Side-chain replacements in a nanobody directed at a Micrococcales SH3 domain-containing protein

The target was an SH3 domain-containing protein from Micrococcales, with the sequence: MRAQLTADHEVPDRAPLTVRPGDPVTVGDRDTEWPAFVFITAVNGCGWVPARHVDIDGAAGIVRTGYDTTELAARAGDVVELVAEDVESGWSWCRDAAGREGWVPNRVLARD

The starting nanobody, numbered sequentially rather than by an antibody scheme, was: QVQLVESGGGLVQAGGSLRLSCAASGYLSDNASFGWFRQAPGKEREGVAAMTVSGGVTLYADSVKGRFTISRDKGKNTVYLQMDSLKPEDTATYYCAAISPGGAHGQFYQWGQGTQVTVSS

Folding the sequences together gives this model.
């Protein structure tokens, strides 16, 4: 399925994080804009991960389900392929014309 | 925002010990974490250890577990990395970082300038 961006999606110049089942993490607050997400720090980086992917015990957590925090930068008017939609988080994993992949918020995607 | 200054690096023989310090100044949220990272020439920067600002949770890379200890002196606003049983492969520039949520699904790193650790055979 294809979609067109209705607004720019900018991604800060920061390393994405990939976590795997069993990885220990610190657990911070939920995101106020995207409440499905919790801020985590792993030994090798940090990022926002859906809370359902982490077995949370206070400020400590263990990753239950793997997650890649990579976001796809794109501009308004760009066309992307929707590879997978995560309805609970409100984001979709997209692929651009150059073959780059990453998360894009559903609210800036206009589907056919 | 927080400023971070590392110290305590140097030259040490294999099997020796060093203690790195990271002096933090400025504000840091209770939701933040401290991290130690290292980068050897020709390699990517890698995480070594991390802890919550409160000190309740600590994490270590597998390569340093049992040898390195991250800790904090709350009164001096200083984070430490105690490095024991050092190996030549621990040779790197070591960086302290403060890691916090950046709002609006963002994130923020504040980095120190680094301190060199060299472990000779």
């Amino acid at each position: 399925m294809r979609a067109q961006l209705t607004a720019d999606h900018e991604v800060p110049d920061r390393a994405p994080l990939t976590v795997r089942p069993g990885d220990p993490v610190t657990v911070g607050d939920r995101d106020t804009e995207w409440p499905a997400f919790v801020f985590i720090t792993a030994v090798n980086g940090c990022g926002w991960v859906p809370a359902r992917h982490v077995d949370i015990d206070g400020a400590a957590g263990i990753v239950r389900t793997g997650y890649d925090t990579t976001e796809l930068a794109a501009r308004a008017g760009d066309v992307v392929e929707l590879v997978a939609e995560d309805v609970e988080s409100g984001w979709s994993w997209c692929r651009d014309a150059a073959g780059r992949e990453g998360w894009v918020p559903n609210r800036v995607l206009a589907r056919d | 925002q927080v400023q971070l200054v590392e110290s305590g690096g140097g030259l040490v023989q294999a099997g020796g010990s060093l203690r790195l310090s990271c002096a933090a100044s400025g504000y840091l949220s209770d939701n933040a974490s401290f991290g130690w990272f290292r980068q050897a020439p020709g390699k990517e920067r890698e995480g070594v250890a991390a802890m919550t600002v409160s000190g309740g949770v600590t994490l270590y890379a597998d390569s340093v577990k049992g040898r390195f200890t991250i800790s904090r002196d709350k009164g001096k606003n200083t984070v430490y990395l105690q490095m024991d049983s050092l190996k030549p492969e621990d040779t790197a520039t070591y960086y302290c970082a403060a890691i916090s949520p950046g709002g609006a699904h963002g994130q923020f790193y504040q980095w120190g300038q680094g301190t060199q650790v060299t472990v000779s055979s």

All structures and outcomes described here were computed, and none was measured in an experiment.

In the first trial, the change of binder phenylalanine 108 to isoleucine, in CDR3, was predicted to be neutral for binding. Neither side chain held a steady contact with the target, which probably explains the tolerance. The neighbouring Gln107 gained a hydrogen bond to the backbone of target Ala15, without evident benefit. The starting sequence remained the working design.

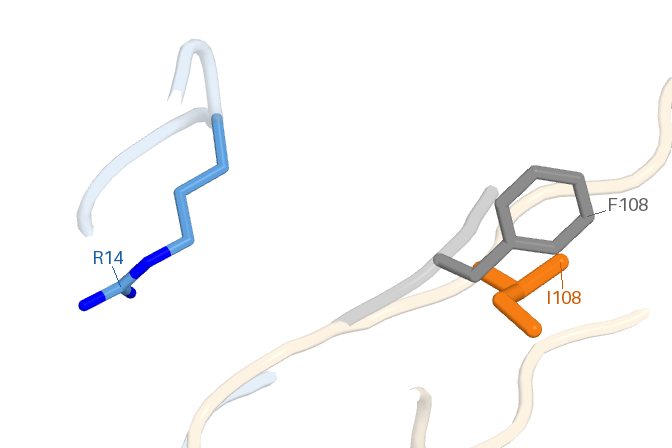
Phenylalanine 108 to isoleucine near target Arg14, with the old side chain gray, the new one orange and target residues blue. Only one of the repeated predictions is pictured each time, with dashes for its possible hydrogen bonds; the text follows the consensus of the predictions, so the two can differ.

Changing leucine 59 to phenylalanine, glycine 106 to asparagine and phenylalanine 108 to leucine likely made the nanobody a far looser binder. Leu59, in CDR2, had rested against target Pro24, Val25, Thr26 and Ala42, and Gly106, in CDR3, had formed a backbone hydrogen bond with target Trp48. The variant could not be placed reliably on the target, and this trial alone did not separate the replacements.

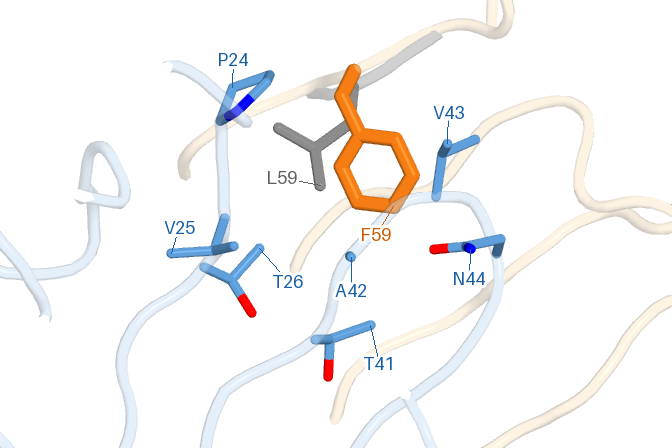
Leucine 59 to phenylalanine, overlaid on the earlier pose, with target Pro24 to Thr26 and Thr41 to Asn44.

With leucine 59 changed to tyrosine, the nanobody was expected to bind much less readily. Again no dependable binding arrangement emerged. The largely nonpolar patch that accommodated a flexible, branched leucine may have been a poor fit for a broad, rigid ring.

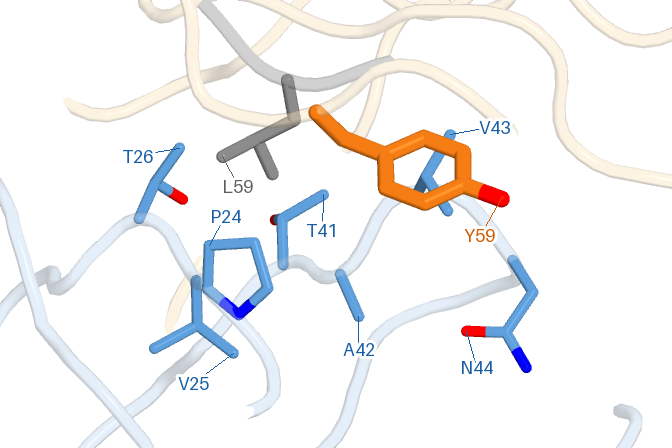
Leucine 59 to tyrosine, overlaid on the earlier pose, with target Pro24 to Thr26 and Thr41 to Asn44.

The threonine 52 to valine change, in CDR2, was predicted to hurt binding severely. Thr52 had lain against target Thr26, whereas the variant's position on the target was uncertain. Valine is close to threonine in shape but lacks its hydroxyl, so that group may have mattered, although it made no identified hydrogen bond to the target.

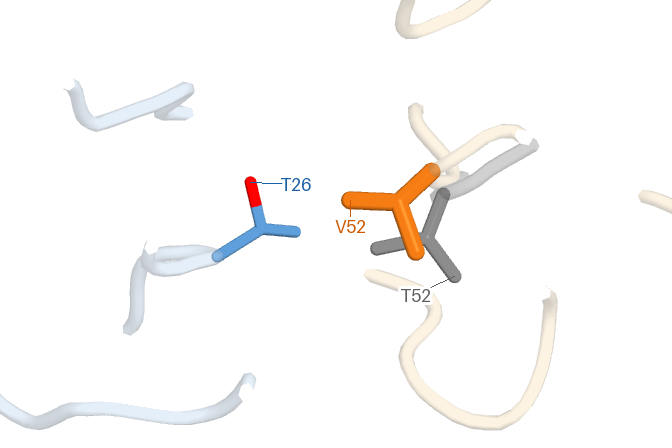
Threonine 52 to valine beside target Thr26.

Leucine 59 to phenylalanine, made alone, likely gave a far looser binder, again without a reliable pose. This replacement was therefore sufficient to account for the second trial. Because phenylalanine fared like tyrosine, the ring seemed a likelier obstacle than tyrosine's hydroxyl.

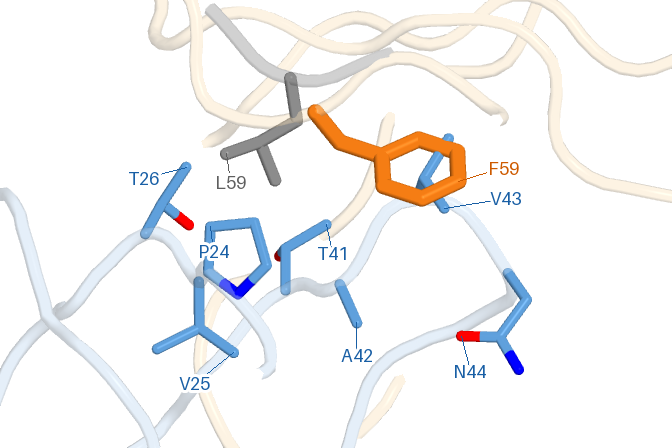
Leucine 59 to phenylalanine, overlaid on the earlier pose, with target Pro24, Val25, Thr26 and Ala42.

After proline 101 in CDR3 was changed to valine, the modelled nanobody bound much less readily. Both residues touched target Phe39 and Trp48. Elsewhere, binder Ser33 moved its hydrogen bond from target Thr26 to Thr41, and binder Ala104 met target Glu33. These contacts did not explain so large a loss, but proline's ring restricts the backbone and may have held the loop in shape.

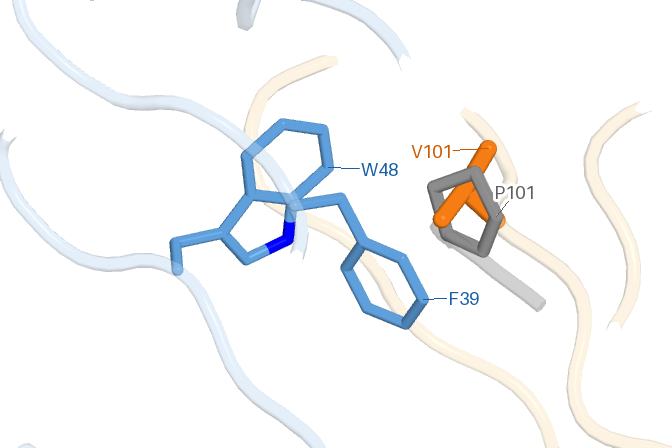
Proline 101 to valine against target Phe39 and Trp48.

The leucine 59 to valine change was predicted to hurt binding. Valine kept target Pro24 and Val25 and picked up Val43, but lost Thr26 and Ala42. New hydrogen bonds, from binder Ser33 to target Thr41 and from binder Gln107 to the target's Ala15 backbone, did not compensate. Leucine thus appeared to suit this patch better than either a shorter side chain or an aromatic one.

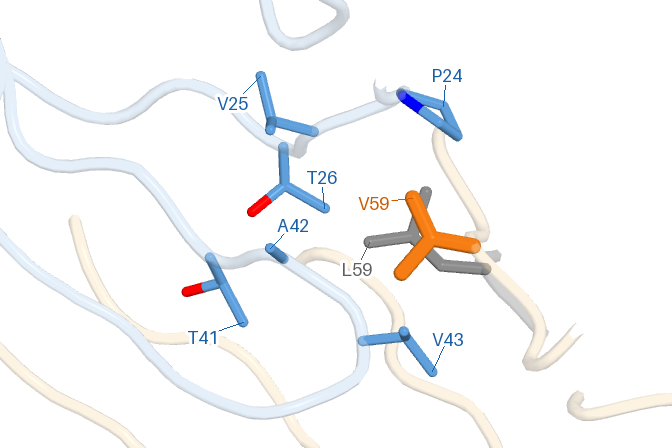
Leucine 59 to valine with target Pro24 to Thr26 and Thr41 to Val43.

Serine 33 to proline, in CDR1, likely made the nanobody a far looser binder. Ser33 had hydrogen-bonded to target Thr26 and touched Thr41, and the variant had no convincing placement. Proline removes both the hydroxyl and the backbone amide hydrogen and constrains the chain, any of which could have been responsible. The working design was still the starting sequence.

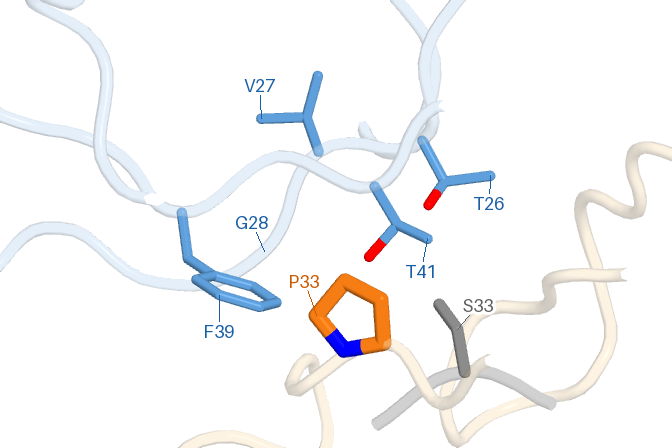
Serine 33 to proline near target Thr26, Phe39 and Thr41.

With serine 100 in CDR3 changed to glycine, the nanobody was expected to bind more readily. The position only grazed target Phe39 before and after, so the contacts offered no explanation. Glycine permits backbone angles that other residues disfavor and may have eased the turn into Pro101. Gly100 entered the working design.

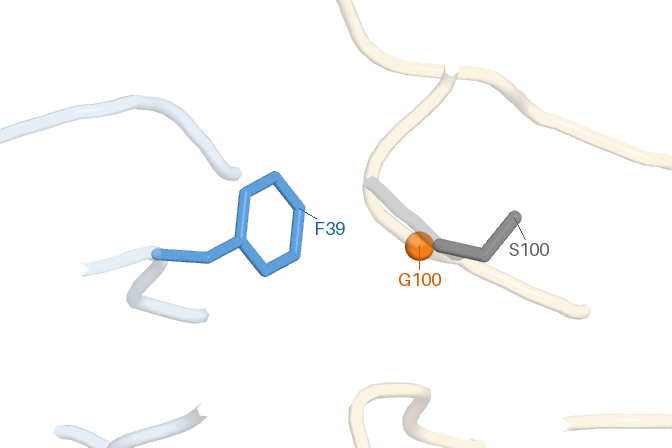
Serine 100 to glycine near target Phe39.

The combined change of alanine 104 to proline, glycine 106 to arginine and tyrosine 109 to arginine, all in CDR3, was predicted to help binding. Pro104 sat against target Glu33, which alanine had hardly reached. Arg106 retained the backbone hydrogen bond with target Trp48 and added a salt bridge to Glu71, a hydrogen bond to the Glu10 backbone and packing against Pro12. Arg109 touched target Ala15, giving up tyrosine's packing and hydrogen bond at Cys46. Elsewhere, binder Ser33 gained a hydrogen bond to target Thr41, while binder Val57, Leu59 and His105 each lost some packing. Added positive charge plausibly suited this acidic surface, although no replacement could be credited individually. All three were carried forward.

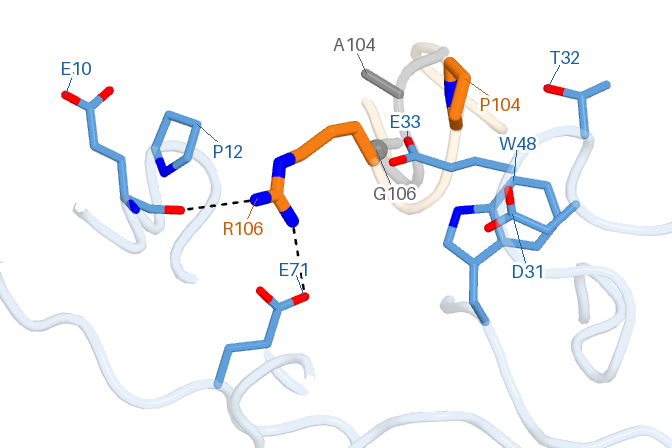
Glycine 106 to arginine and alanine 104 to proline with target Glu10, Pro12, Glu33, Trp48 and Glu71.

Histidine 105 to arginine likely left the binder neither tighter nor looser than the working design. His105 had hydrogen-bonded to target Asp31 and nestled among Trp34, Phe37, Trp48 and Trp91. Arginine kept Trp34, Trp91 and the backbone bond with Asp31, and reached Pro12, but left Phe37 and Trp48. It also took over the bonds to target Glu10 and Glu71, which binder Arg106 lost. The arginines seemed to compete for the same partners, and His105 was retained.

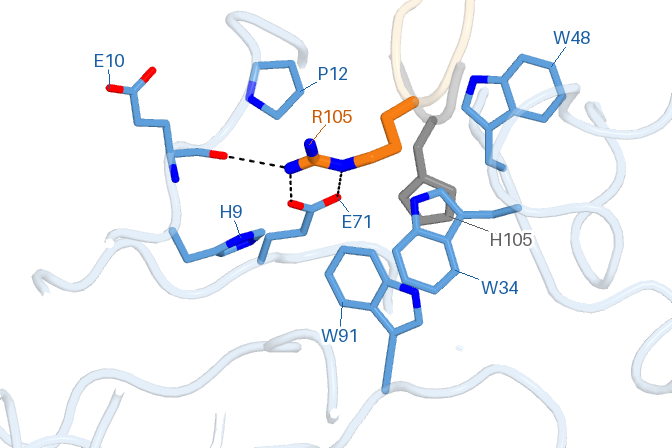
Histidine 105 to arginine with target Glu10, Pro12, Trp34, Trp48, Glu71 and Trp91.

With leucine 28 changed to isoleucine, proline 104 to serine and histidine 105 to arginine, the nanobody was expected to bind about as before. Position 28, in CDR1, made no lasting contact in either form. Ser104 hydrogen-bonded to target Asp31 and Glu33, and Arg105 again displaced Arg106 from target Glu10 and Glu71. Serine's new bonds brought no evident gain, perhaps because exposed polar groups bond about as well to water. None of these replacements was kept.

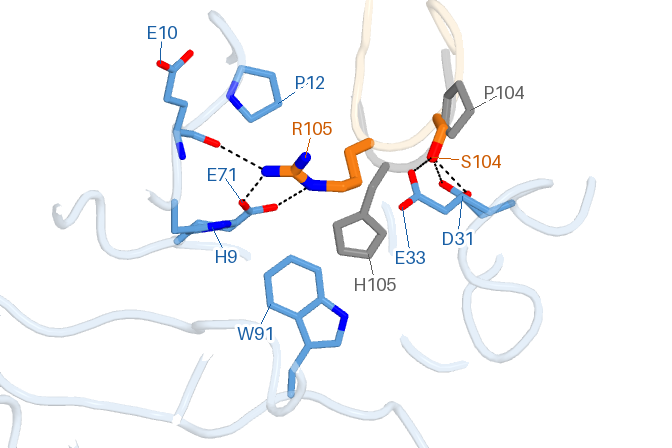
Histidine 105 to arginine and proline 104 to serine with target Glu10, Asp31, Glu33 and Glu71.

The glutamine 107 to asparagine change, in CDR3, was predicted to help binding. Glutamine had touched target Asp13 and Cys46 and hydrogen-bonded to the Ala15 backbone. Asparagine stayed against Cys46 and formed hydrogen bonds to Asp13 and Trp48, while binder Arg109 took up the bond to Ala15 and binder Val57 regained target Ala60. Shortening the side chain by one methylene apparently placed the amide better among these partners. Asn107 joined the working design.

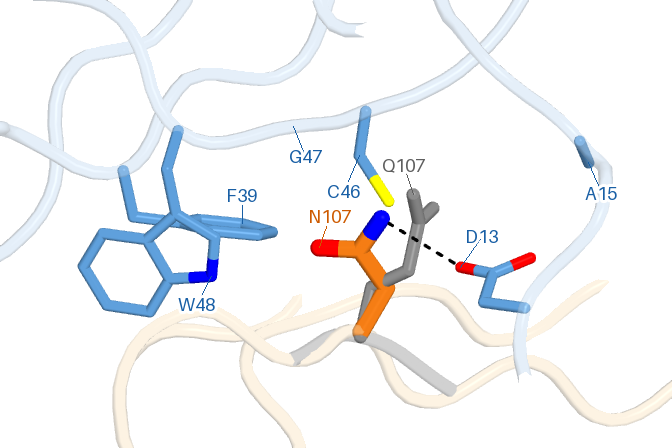
Glutamine 107 to asparagine with target Asp13, Ala15, Cys46 and Trp48.

Changing asparagine 31 to valine, glycine 103 to serine and arginine 106 to tyrosine likely produced a far looser binder. In CDR1, Val31 lost asparagine's hydrogen bond and packing with target Asp29. In CDR3, Ser103 lacked glycine's slight contact with target Trp48, and Tyr106 kept Pro12 but lost Glu10, Trp48 and Glu71. Binder His105 and Arg109 also lost hydrogen bonds. The removal of polar partners for the target's acidic residues was a plausible cause, though the individual contributions were unresolved.

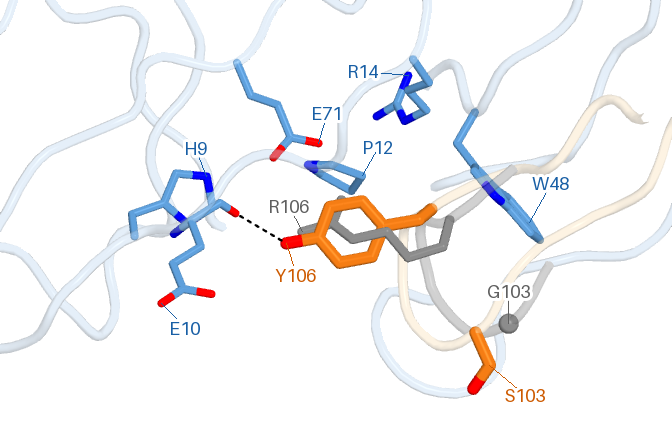
Arginine 106 to tyrosine and glycine 103 to serine with target Glu10, Pro12, Trp48 and Glu71.

With histidine 105 changed to arginine, arginine 106 to glycine and arginine 109 to alanine, the modelled nanobody bound much less readily. Arg105 supplied the salt bridge to target Glu71, but Gly106 kept only its backbone bond with Trp48, leaving Glu10 and Pro12 behind. Arg109 had been forming a salt bridge with target Asp13 and hydrogen bonds to the Ala15 and Cys46 backbones, all of which alanine lost. Binder Asn107 also lost its bond to target Trp48. Since Arg105 had been tolerated earlier, removing the other two arginines was the likelier cause.

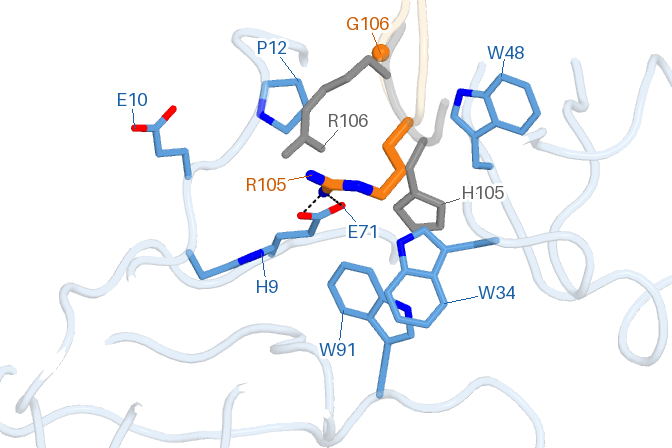
Histidine 105 to arginine and arginine 106 to glycine with target Glu10, Pro12, Trp48 and Glu71.

The proline 101 to leucine change was predicted to hurt binding severely. Proline had lain against target Phe39 and Trp48, whereas the variant could not be positioned with confidence. Together with the valine result, this suggested that hydrophobicity could not substitute for proline's compact shape or backbone restraint.

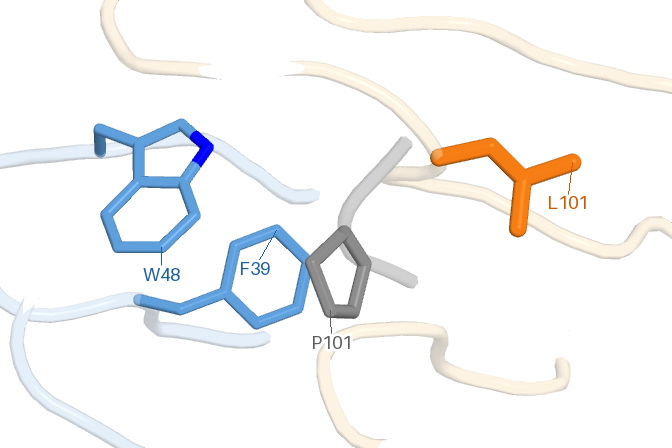
Proline 101 to leucine beside target Phe39 and Trp48.

Changing asparagine 31 to histidine, threonine 52 to glutamine and proline 101 to leucine likely gave a far looser binder. The original residues had engaged target Asp29, Thr26 and the Phe39 and Trp48 pair, respectively, and no trustworthy pose remained. Leu101 had done as much alone, so little could be learned about the other replacements.

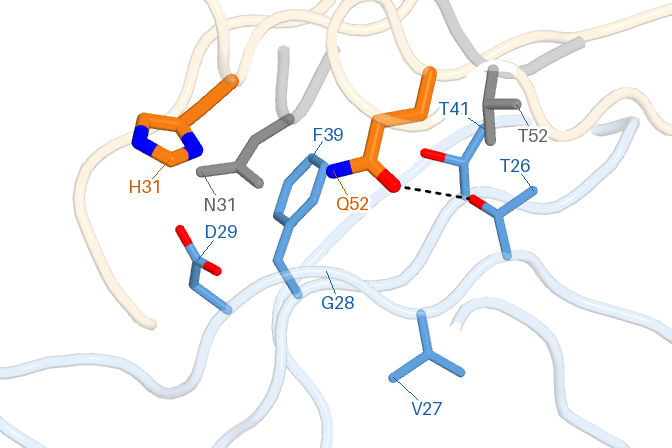
Asparagine 31 to histidine and threonine 52 to glutamine with target Thr26, Asp29, Phe39 and Thr41.

With proline 101 changed to glutamine, proline 104 to tyrosine and arginine 109 to methionine, the nanobody was expected to bind much less readily. Gln101 kept target Phe39 and Trp48 and added a hydrogen bond to the Asp29 backbone, while Tyr104 lay against Glu33. Met109 touched target Cys46 but lacked arginine's salt bridge and hydrogen bonds, and binder Asn107 exchanged its bond to target Trp48 for one to the Cys46 backbone. Lost loop rigidity and lost charge may both have contributed, and the working design was left unchanged.

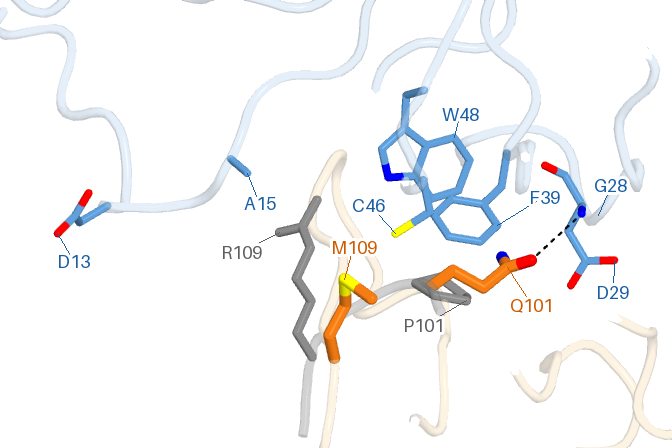
Proline 101 to glutamine and arginine 109 to methionine with target Asp13, Asp29, Phe39, Cys46 and Trp48.

The best design overall carried Gly100, Pro104, Arg106, Asn107 and Arg109, all in CDR3. It had a confidently modelled interface and was predicted to bind far better than the starting nanobody. Its sequence was: QVQLVESGGGLVQAGGSLRLSCAASGYLSDNASFGWFRQAPGKEREGVAAMTVSGGVTLYADSVKGRFTISRDKGKNTVYLQMDSLKPEDTATYYCAAIGPGGPHRNFRQWGQGTQVTVSS

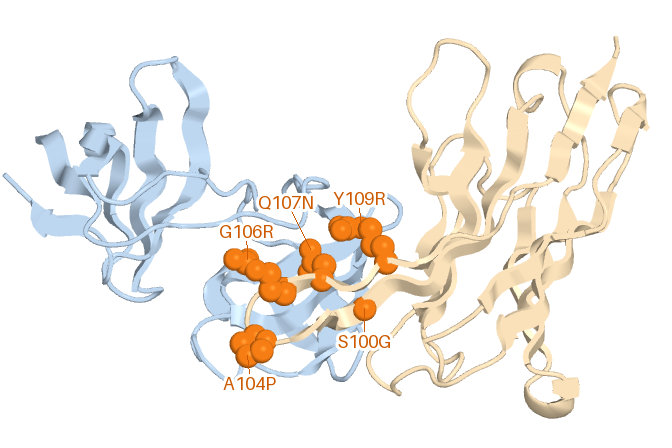
The final complex, with the target pale blue, the binder pale orange and side chains that differ from the start as orange spheres.

Against this target, the predictions favored a CDR3 that combined ring packing with positive charge. Pro101 lay against target Phe39 and Trp48, and His105 occupied the aromatic cluster of target Trp34, Phe37, Trp48 and Trp91 while bonding to Asp31. Arg106 and Arg109 paired with target Glu71 and Asp13, although neither was tested alone. A short amide at binder position 107 and glycine at 100 each gave a predicted gain in isolation. Outside CDR3, the favored design kept Leu59 on the target patch from Pro24 to Ala42's neighbouring strand, and the small polar residues Asn31, Ser33 and Thr52 against target Asp29, Thr41 and Thr26, respectively.

The predictions disfavored aromatic rings or valine at binder position 59, valine at 52, proline at 33, every tested substitute for Pro101, and combinations that removed Arg106 or Arg109. Arginine at 105 added nothing beside Arg106, and conservative replacements at positions 28 and 108, which had no steady hold on the target, appeared to matter little.